# Fitting an antibody to a BolA family transcriptional regulator

The binder covers a mostly helical surface of a BolA family transcriptional regulator. Nonpolar side chains and a tyrosine lie among charged residues, bordered by loops and a strand.

Target: MSETRIAAIRQRLTDALEPSYLEVIDESHLHVGHPGAKDGKGHFRVVISSKQFKGLRPIAQHRLVYDAVADLLETDVHALSIEVR

Starting antibody Fv: VH: EVQLVQSGAEVKKPGSSVKVSCKASGGSSNVIYISWVRQAPGQGLEWMGVILRNEGLPNYAQKFQGRVTITADESTSTAYMELSSLRSEDTAVYYCARGKGGSIYPFYWGQGTLVTVSS VL: NFMLTQPHSVSESPGKTVTISCTRSSGRILKNGLQWYQQRPGSAPTTVIYEANKRPSGVPDRFSGSIDSSSNSASLTISGLKTEDEADYYCQSSDKTTGVLVFGGGTKLTVL

Predicted structure:
Amino acid sequence: MSETRIAAIRQRLTDALEPSYLEVIDESHLHVGHPGAKDGKGHFRVVISSKQFKGLRPIAQHRLVYDAVADLLETDVHALSIEVR
Amino acid sequence: EVQLVQSGAEVKKPGSSVKVSCKASGGSSNVIYISWVRQAPGQGLEWMGVILRNEGLPNYAQKFQGRVTITADESTSTAYMELSSLRSEDTAVYYCARGKGGSIYPFYWGQGTLVTVSS
Amino acid sequence: NFMLTQPHSVSESPGKTVTISCTRSSGRILKNGLQWYQQRPGSAPTTVIYEANKRPSGVPDRFSGSIDSSSNSASLTISGLKTEDEADYYCQSSDKTTGVLVFGGGTKLTVL
């Protein structure tokens, strides 16, 4: 389940953004018991670098990432944080 | 089920400011874009700006740059739009709208907040 | 920096089909972020088409959307017209680079 979702996130980001660096981290275990983390569902962190981010403000960089994985965000409750390098 | 509930109608004098709230509840993801769109009487829809609520990152339409401030309080699931230096042409219904599944594009709409600017 | 042009009004009889156009003035019209909204008098807008051709849950299948690349336009088609379809309809698109959202001027649909 977690490994399958990590692979899906990696594939979408690779296809859309051709990243020079990409790390997808499952952080679900860090949010157990928090009101926003009901069901213990996947909290992922993405660390990413791409030439496509050049000249973009942070909200536009985040938009490119979220657009690439939009279908995955529609399924279960998933939190996805982004660190742009 | 996604619901957006806005604060009540306001009557303002020219030169003052207004701050409209939008509480967004429901949905399965914490990736939430909240857009603000206004509609003057008898007119069409006009986009004012957007915030990525979970990150507090706004973007504004050029027309409103310098007069609009869009903020969010993640702990209360609420976004705010503040418009300053009000003029009579700012009289409008102000809507908040949320994307579907982490999308920036308006999909779910609030009920609207009438702001009347009159001397 | 672009405009979306819609006819000011369209009318048609119950049971018939109407098509509302939305033409983009510059830059290529894209499926991503191309939305159609219905607004009845005194009410907030509601989404009837998203991503050019997808229907939200609860929207009848007589509502459909399409894109024509050669005319750089989108269309909302409503078949089997009903009196409750009488409303204003807005298209919306975005600038890829800036993320600015642009609405069309709106089309008043009258069902005679």

All structures and binding effects here are computed, not measured, with outcomes reflecting how a prediction rates the interface. The prefixes H: and L: mark the binder's heavy and light chains, and target residues have none. Numbering is sequential along each chain.

## 1. H:N59Y

Problem: In CDR-H2, H:N59 hydrogen-bonds to R57 and rests against I59. What does tyrosine do here?

Solution: The edit is predicted to be neutral, so the start remains the current lead. The ring contacts both residues, perhaps offsetting the lost hydrogen bond.

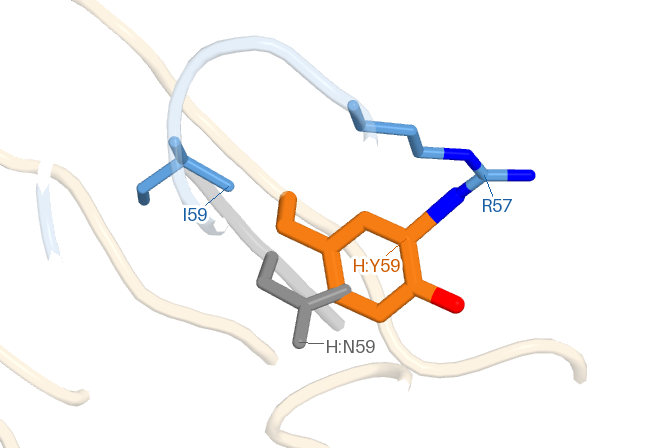
H:N59Y with the old side chain gray, the new one orange, and target residues R57 and I59 blue. Only one of the repeated predictions is pictured each time, with dashes for its possible hydrogen bonds; the text counts only contacts that most of the models share.

## 2. H:S28T

Problem: H:S28 in CDR-H1 skims the stretch from L73 to H78. How does threonine compare?

Solution: Expected affinity is about the same, and serine stays. A backbone hydrogen bond to H78 appears while H:N59 loses its bond to R57, possibly an even trade.

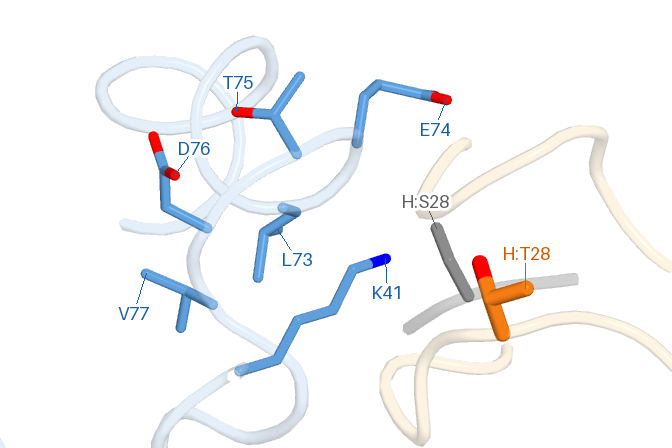
H:S28T with K41 and L73 through V77.

## 3. H:G102A

Problem: H:G102 in CDR-H3 grazes Y66 and L73. What does alanine's methyl group change?

Solution: This candidate outperforms the start in silico and becomes the current lead. Alanine only brushes L73 and E74. Elsewhere, H:E55 gains a hydrogen bond to Y66 and H:K100 loses its salt bridge with E74. The contacts give no clear explanation, though alanine may stiffen the loop.

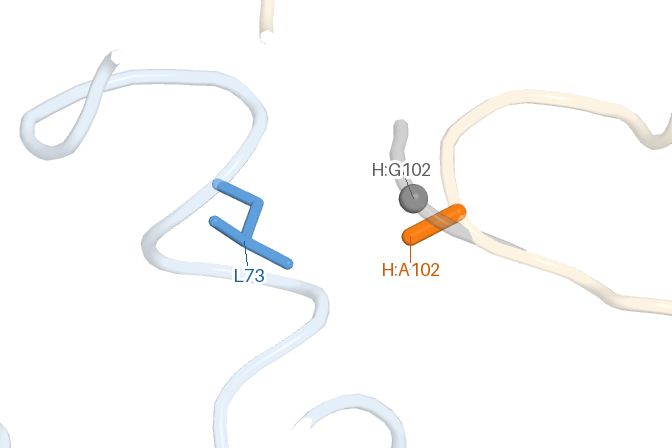
H:G102A beside L73.

## 4. H:Y33N

Problem: In the current lead, H:Y33 of CDR-H1 lies against I59 and R63. How does the smaller asparagine fare?

Solution: The modelled interaction gets weaker, so tyrosine stays. Asparagine finds no lasting contact, and the binder shifts, bringing its light chain to D67 and E74. The ring probably helps set the orientation.

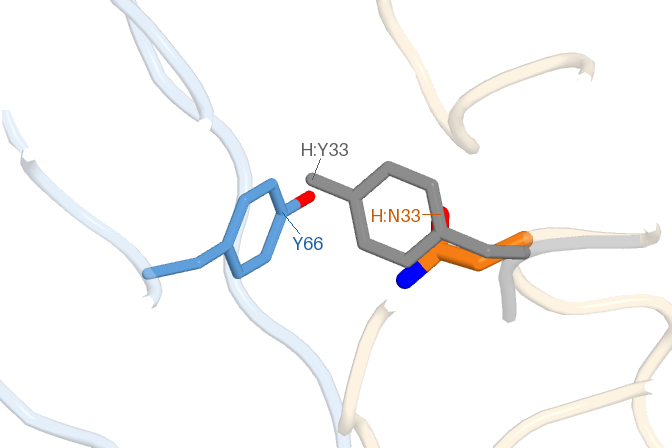
H:Y33N near Y66, with the old binder overlaid on the new pose.

## 5. H:E55V

Problem: H:E55 in CDR-H2 contacts H62 and hydrogen-bonds to Y66. What happens with valine?

Solution: The edit is expected to enhance affinity and joins H:G102A in the current lead. Valine hardly reaches either residue, so the gain may come from removing a charge that is costly to shield from water.

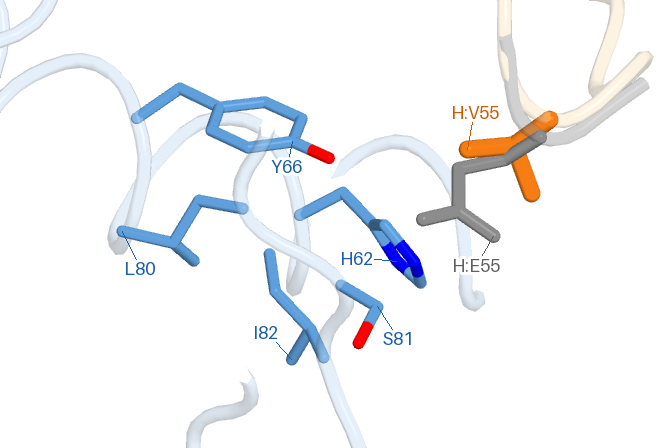
H:E55V with H62, Y66 and L80 through I82.

## 6. H:L57T

Problem: H:L57 in CDR-H2 nestles against P58, I59 and H62. Does threonine suit this spot?

Solution: It underperforms in silico by a wide margin and is dropped. The binder cannot be placed reliably. A short, polar side chain probably covers this largely nonpolar patch poorly.

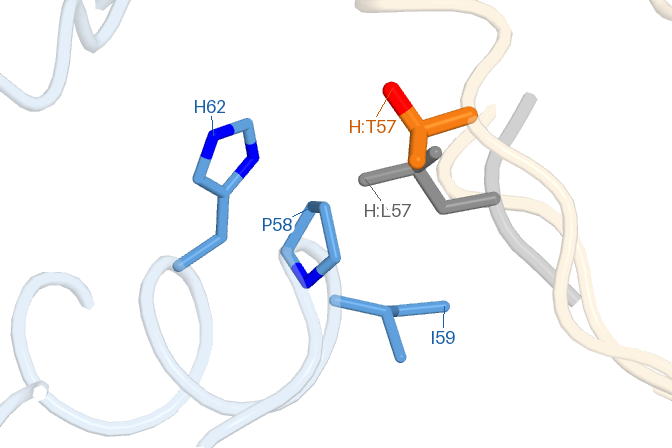
H:L57T with P58, I59 and H62.

## 7. H:L57I

Problem: What if H:L57, against the same P58, I59 and H62, becomes its isomer isoleucine?

Solution: The swap is predicted to be deleterious, and leucine remains. Isoleucine reaches the same residues, which suggests shape matters: like threonine, it branches near the backbone and may fit less snugly.

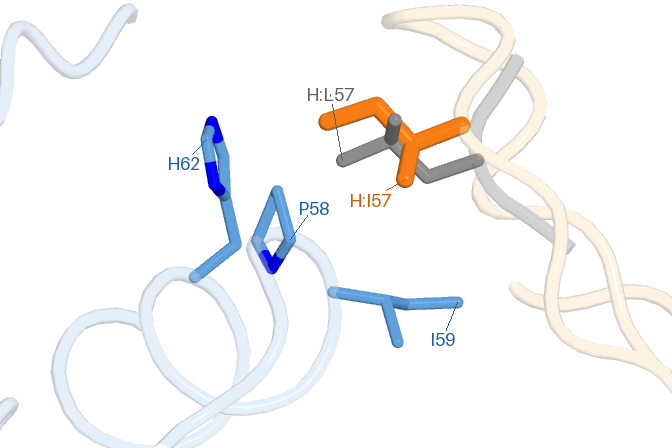
H:L57I with P58, I59 and H62.

## 8. H:V50W

Problem: H:V50 in CDR-H2 only just reaches I59. What does a bulky tryptophan do?

Solution: It is expected to reduce affinity sharply, so valine stays. No trustworthy pose emerges, plausibly because the large ring has no room.

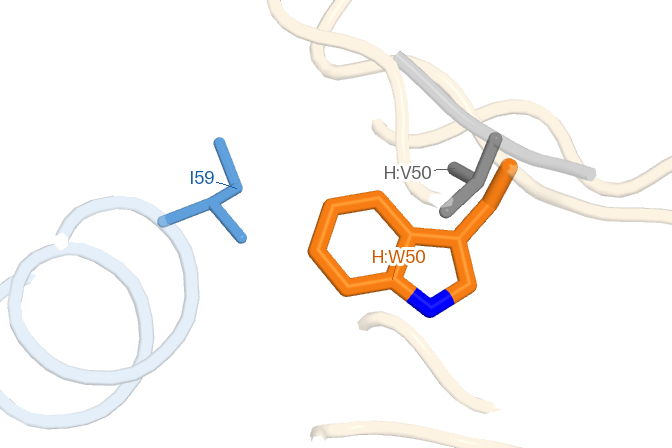
H:V50W beside I59.

## 9. H:V31T

Problem: H:V31 in CDR-H1 presses against Y66 and L73. How does the similarly shaped threonine compare?

Solution: The modelled interaction gets much weaker, and the edit is discarded. The binder's placement becomes uncertain. Trading a methyl for a hydroxyl likely puts an unpartnered polar group against a greasy surface.

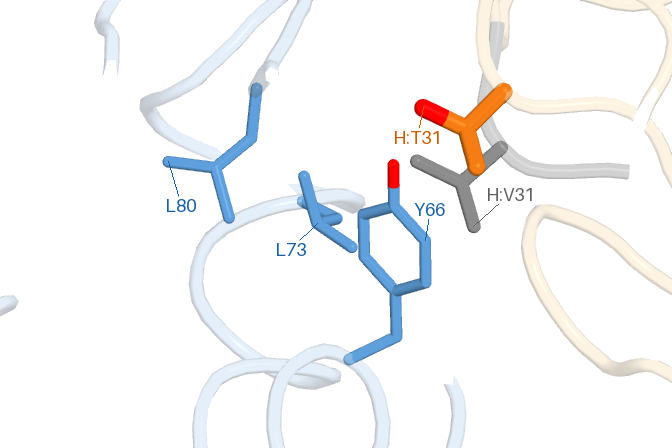
H:V31T with Y66, L73 and L80.

## 10. H:V31Q

Problem: What if the longer glutamine replaces H:V31 against Y66 and L73?

Solution: This candidate greatly underperforms in silico, leaving valine in place. Glutamine holds no steady contact, the pose moves, and H:S28 and H:S29 let go of L73. Both replacements point to a need for a compact, nonpolar residue.

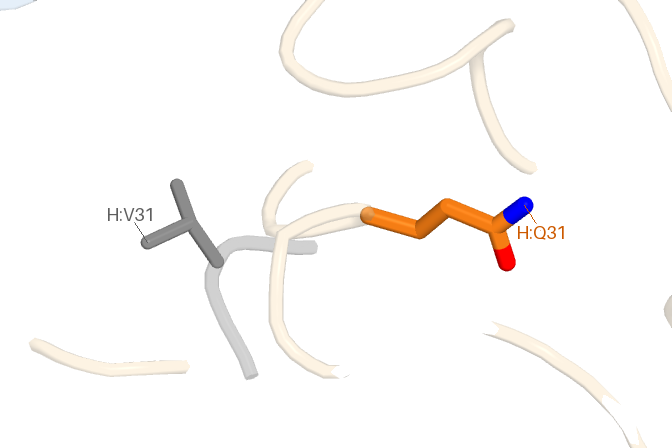
H:V31Q with the old binder overlaid on the new pose and no target residue near enough to draw.

## 11. H:N30L

Problem: H:N30 in CDR-H1 contacts A79 and hydrogen-bonds to H78, backbone to backbone. What follows from leucine?

Solution: The edit is predicted to be strongly deleterious and is not kept. Leucine leans on H78, but the backbone bond disappears, as do those from H:S28 to K41 and L73. Asparagine may support the loop shape these bonds require.

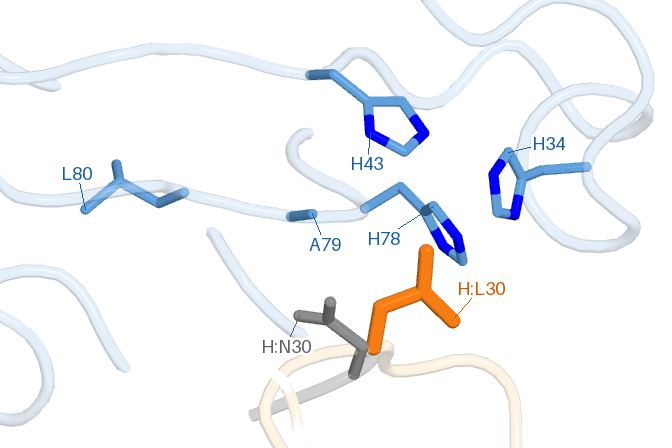
H:N30L with H34, H43, H78, A79 and L80.

## 12. L:K96P

Problem: L:K96 in CDR-L3 has no consistent target contact. Does proline make a difference?

Solution: Expected affinity falls, so lysine stays. Proline's backbone accepts a hydrogen bond from R63, but H:L52 loses contact with I59. The rigid ring may reshape the loop at the expense of heavy-chain packing.

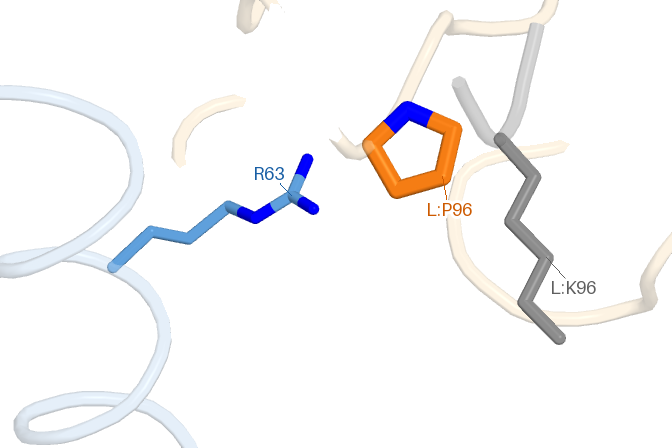
L:K96P beside R63.

## 13. H:A102N

Problem: H:A102 in CDR-H3 lightly touches L73. How does asparagine fare?

Solution: It underperforms the current lead in silico, and alanine remains. Asparagine merely skims A70 and L73, while H:S28 loses its bonds to K41 and L73. A larger, polar group may sit poorly beside these nonpolar residues.

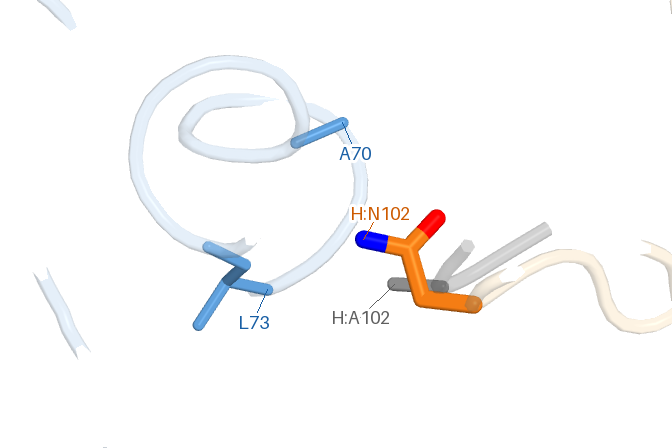
H:A102N with A70 and L73.

## 14. H:P58Y

Problem: H:P58 in CDR-H2 makes glancing contact with I59. What does tyrosine change?

Solution: The modelled interaction is essentially unchanged, and proline stays. Tyrosine also just brushes I59, suggesting that neither side chain contributes much.

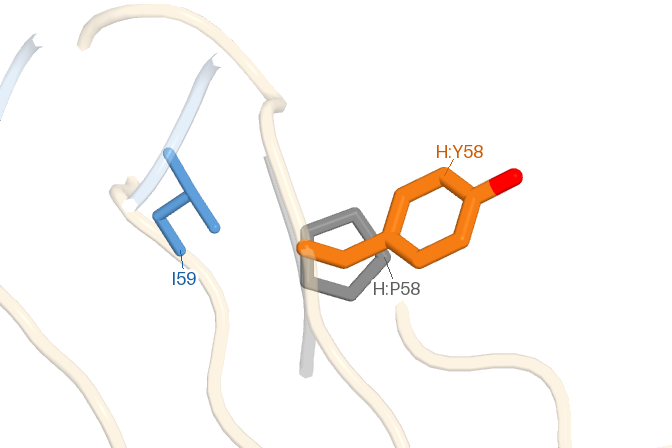
H:P58Y beside I59.

## 15. H:S103K

Problem: H:S103 in CDR-H3 has no stable partner on the target. What happens with a long, positively charged lysine?

Solution: The edit is predicted to be beneficial and enters the current lead. Lysine forms a salt bridge with D67, the likely source of the gain. CDR-L3 also picks up contacts with R57 and R63, although H:Y105 loses its hydrogen bond to R63.

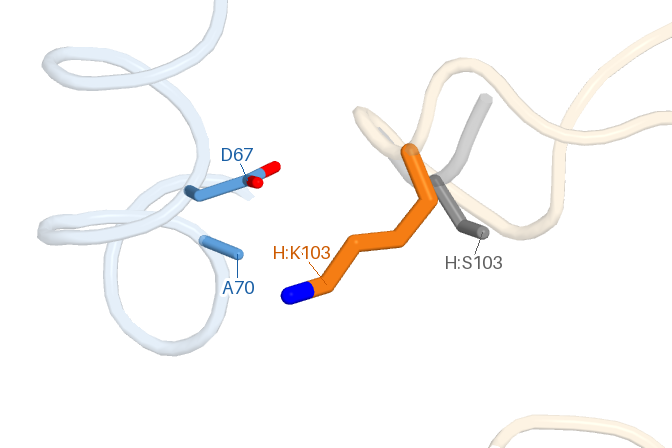
H:S103K with D67 and A70.

## 16. H:L52E

Problem: H:L52 in CDR-H2 sits against I59, H62 and Y66. How does glutamate compare?

Solution: It is expected to reduce affinity, so leucine stays. Glutamate hydrogen-bonds to H62 and Y66 but gives up I59, and H:S28 loses contacts too. The new bonds probably fail to repay the cost of burying a charge.

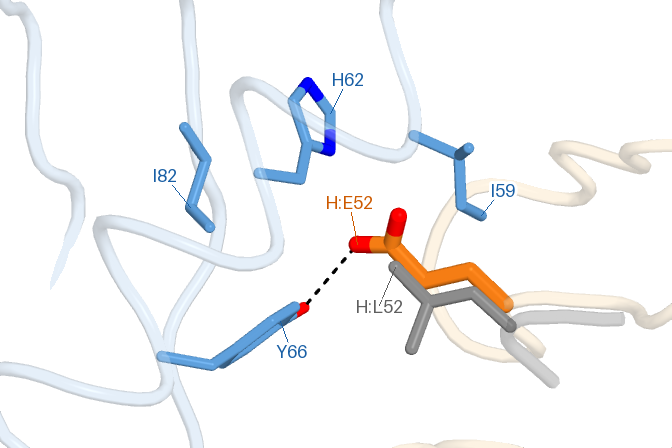
H:L52E with I59, H62, Y66 and I82.

## The resulting design

The best candidate carries H:E55V + H:G102A + H:S103K. It far outperforms the start in silico, and its interface is confidently predicted.

Final sequence: VH: EVQLVQSGAEVKKPGSSVKVSCKASGGSSNVIYISWVRQAPGQGLEWMGVILRNVGLPNYAQKFQGRVTITADESTSTAYMELSSLRSEDTAVYYCARGKGAKIYPFYWGQGTLVTVSS VL: NFMLTQPHSVSESPGKTVTISCTRSSGRILKNGLQWYQQRPGSAPTTVIYEANKRPSGVPDRFSGSIDSSSNSASLTISGLKTEDEADYYCQSSDKTTGVLVFGGGTKLTVL

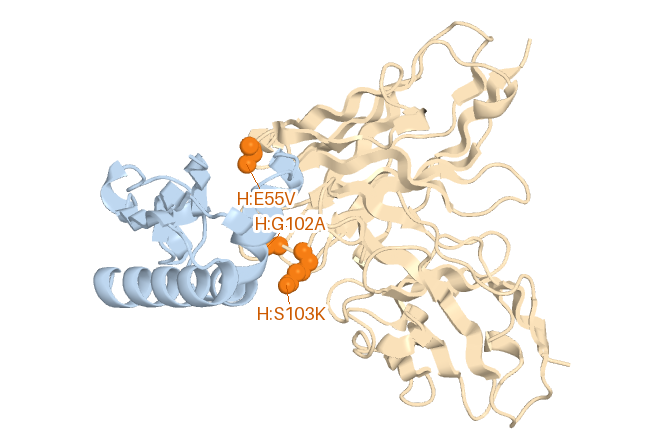
The final complex, with the target pale blue, the binder pale orange and side chains that differ from the start as orange spheres.

## What this target wants

The predictions favor well-fitted nonpolar side chains on the helical face: H:V31 against Y66 and L73, leucines at H:52 and H:57 against I59 and H62, and the H:Y33 ring beside I59.

Around that core they favor polar partners. H:S28 and H:N30 tie CDR-H1 to K41, L73, E74 and H78, H:K103 pairs with D67, and CDR-L3 meets R57 and R63. Where contact is light, valine is preferred to glutamate at H:55, and alanine to glycine or asparagine at H:102.

They disfavor polar or charged replacements in the core, branching near the backbone at H:57, tryptophan's bulk at H:50, leucine at H:30 and proline at L:96.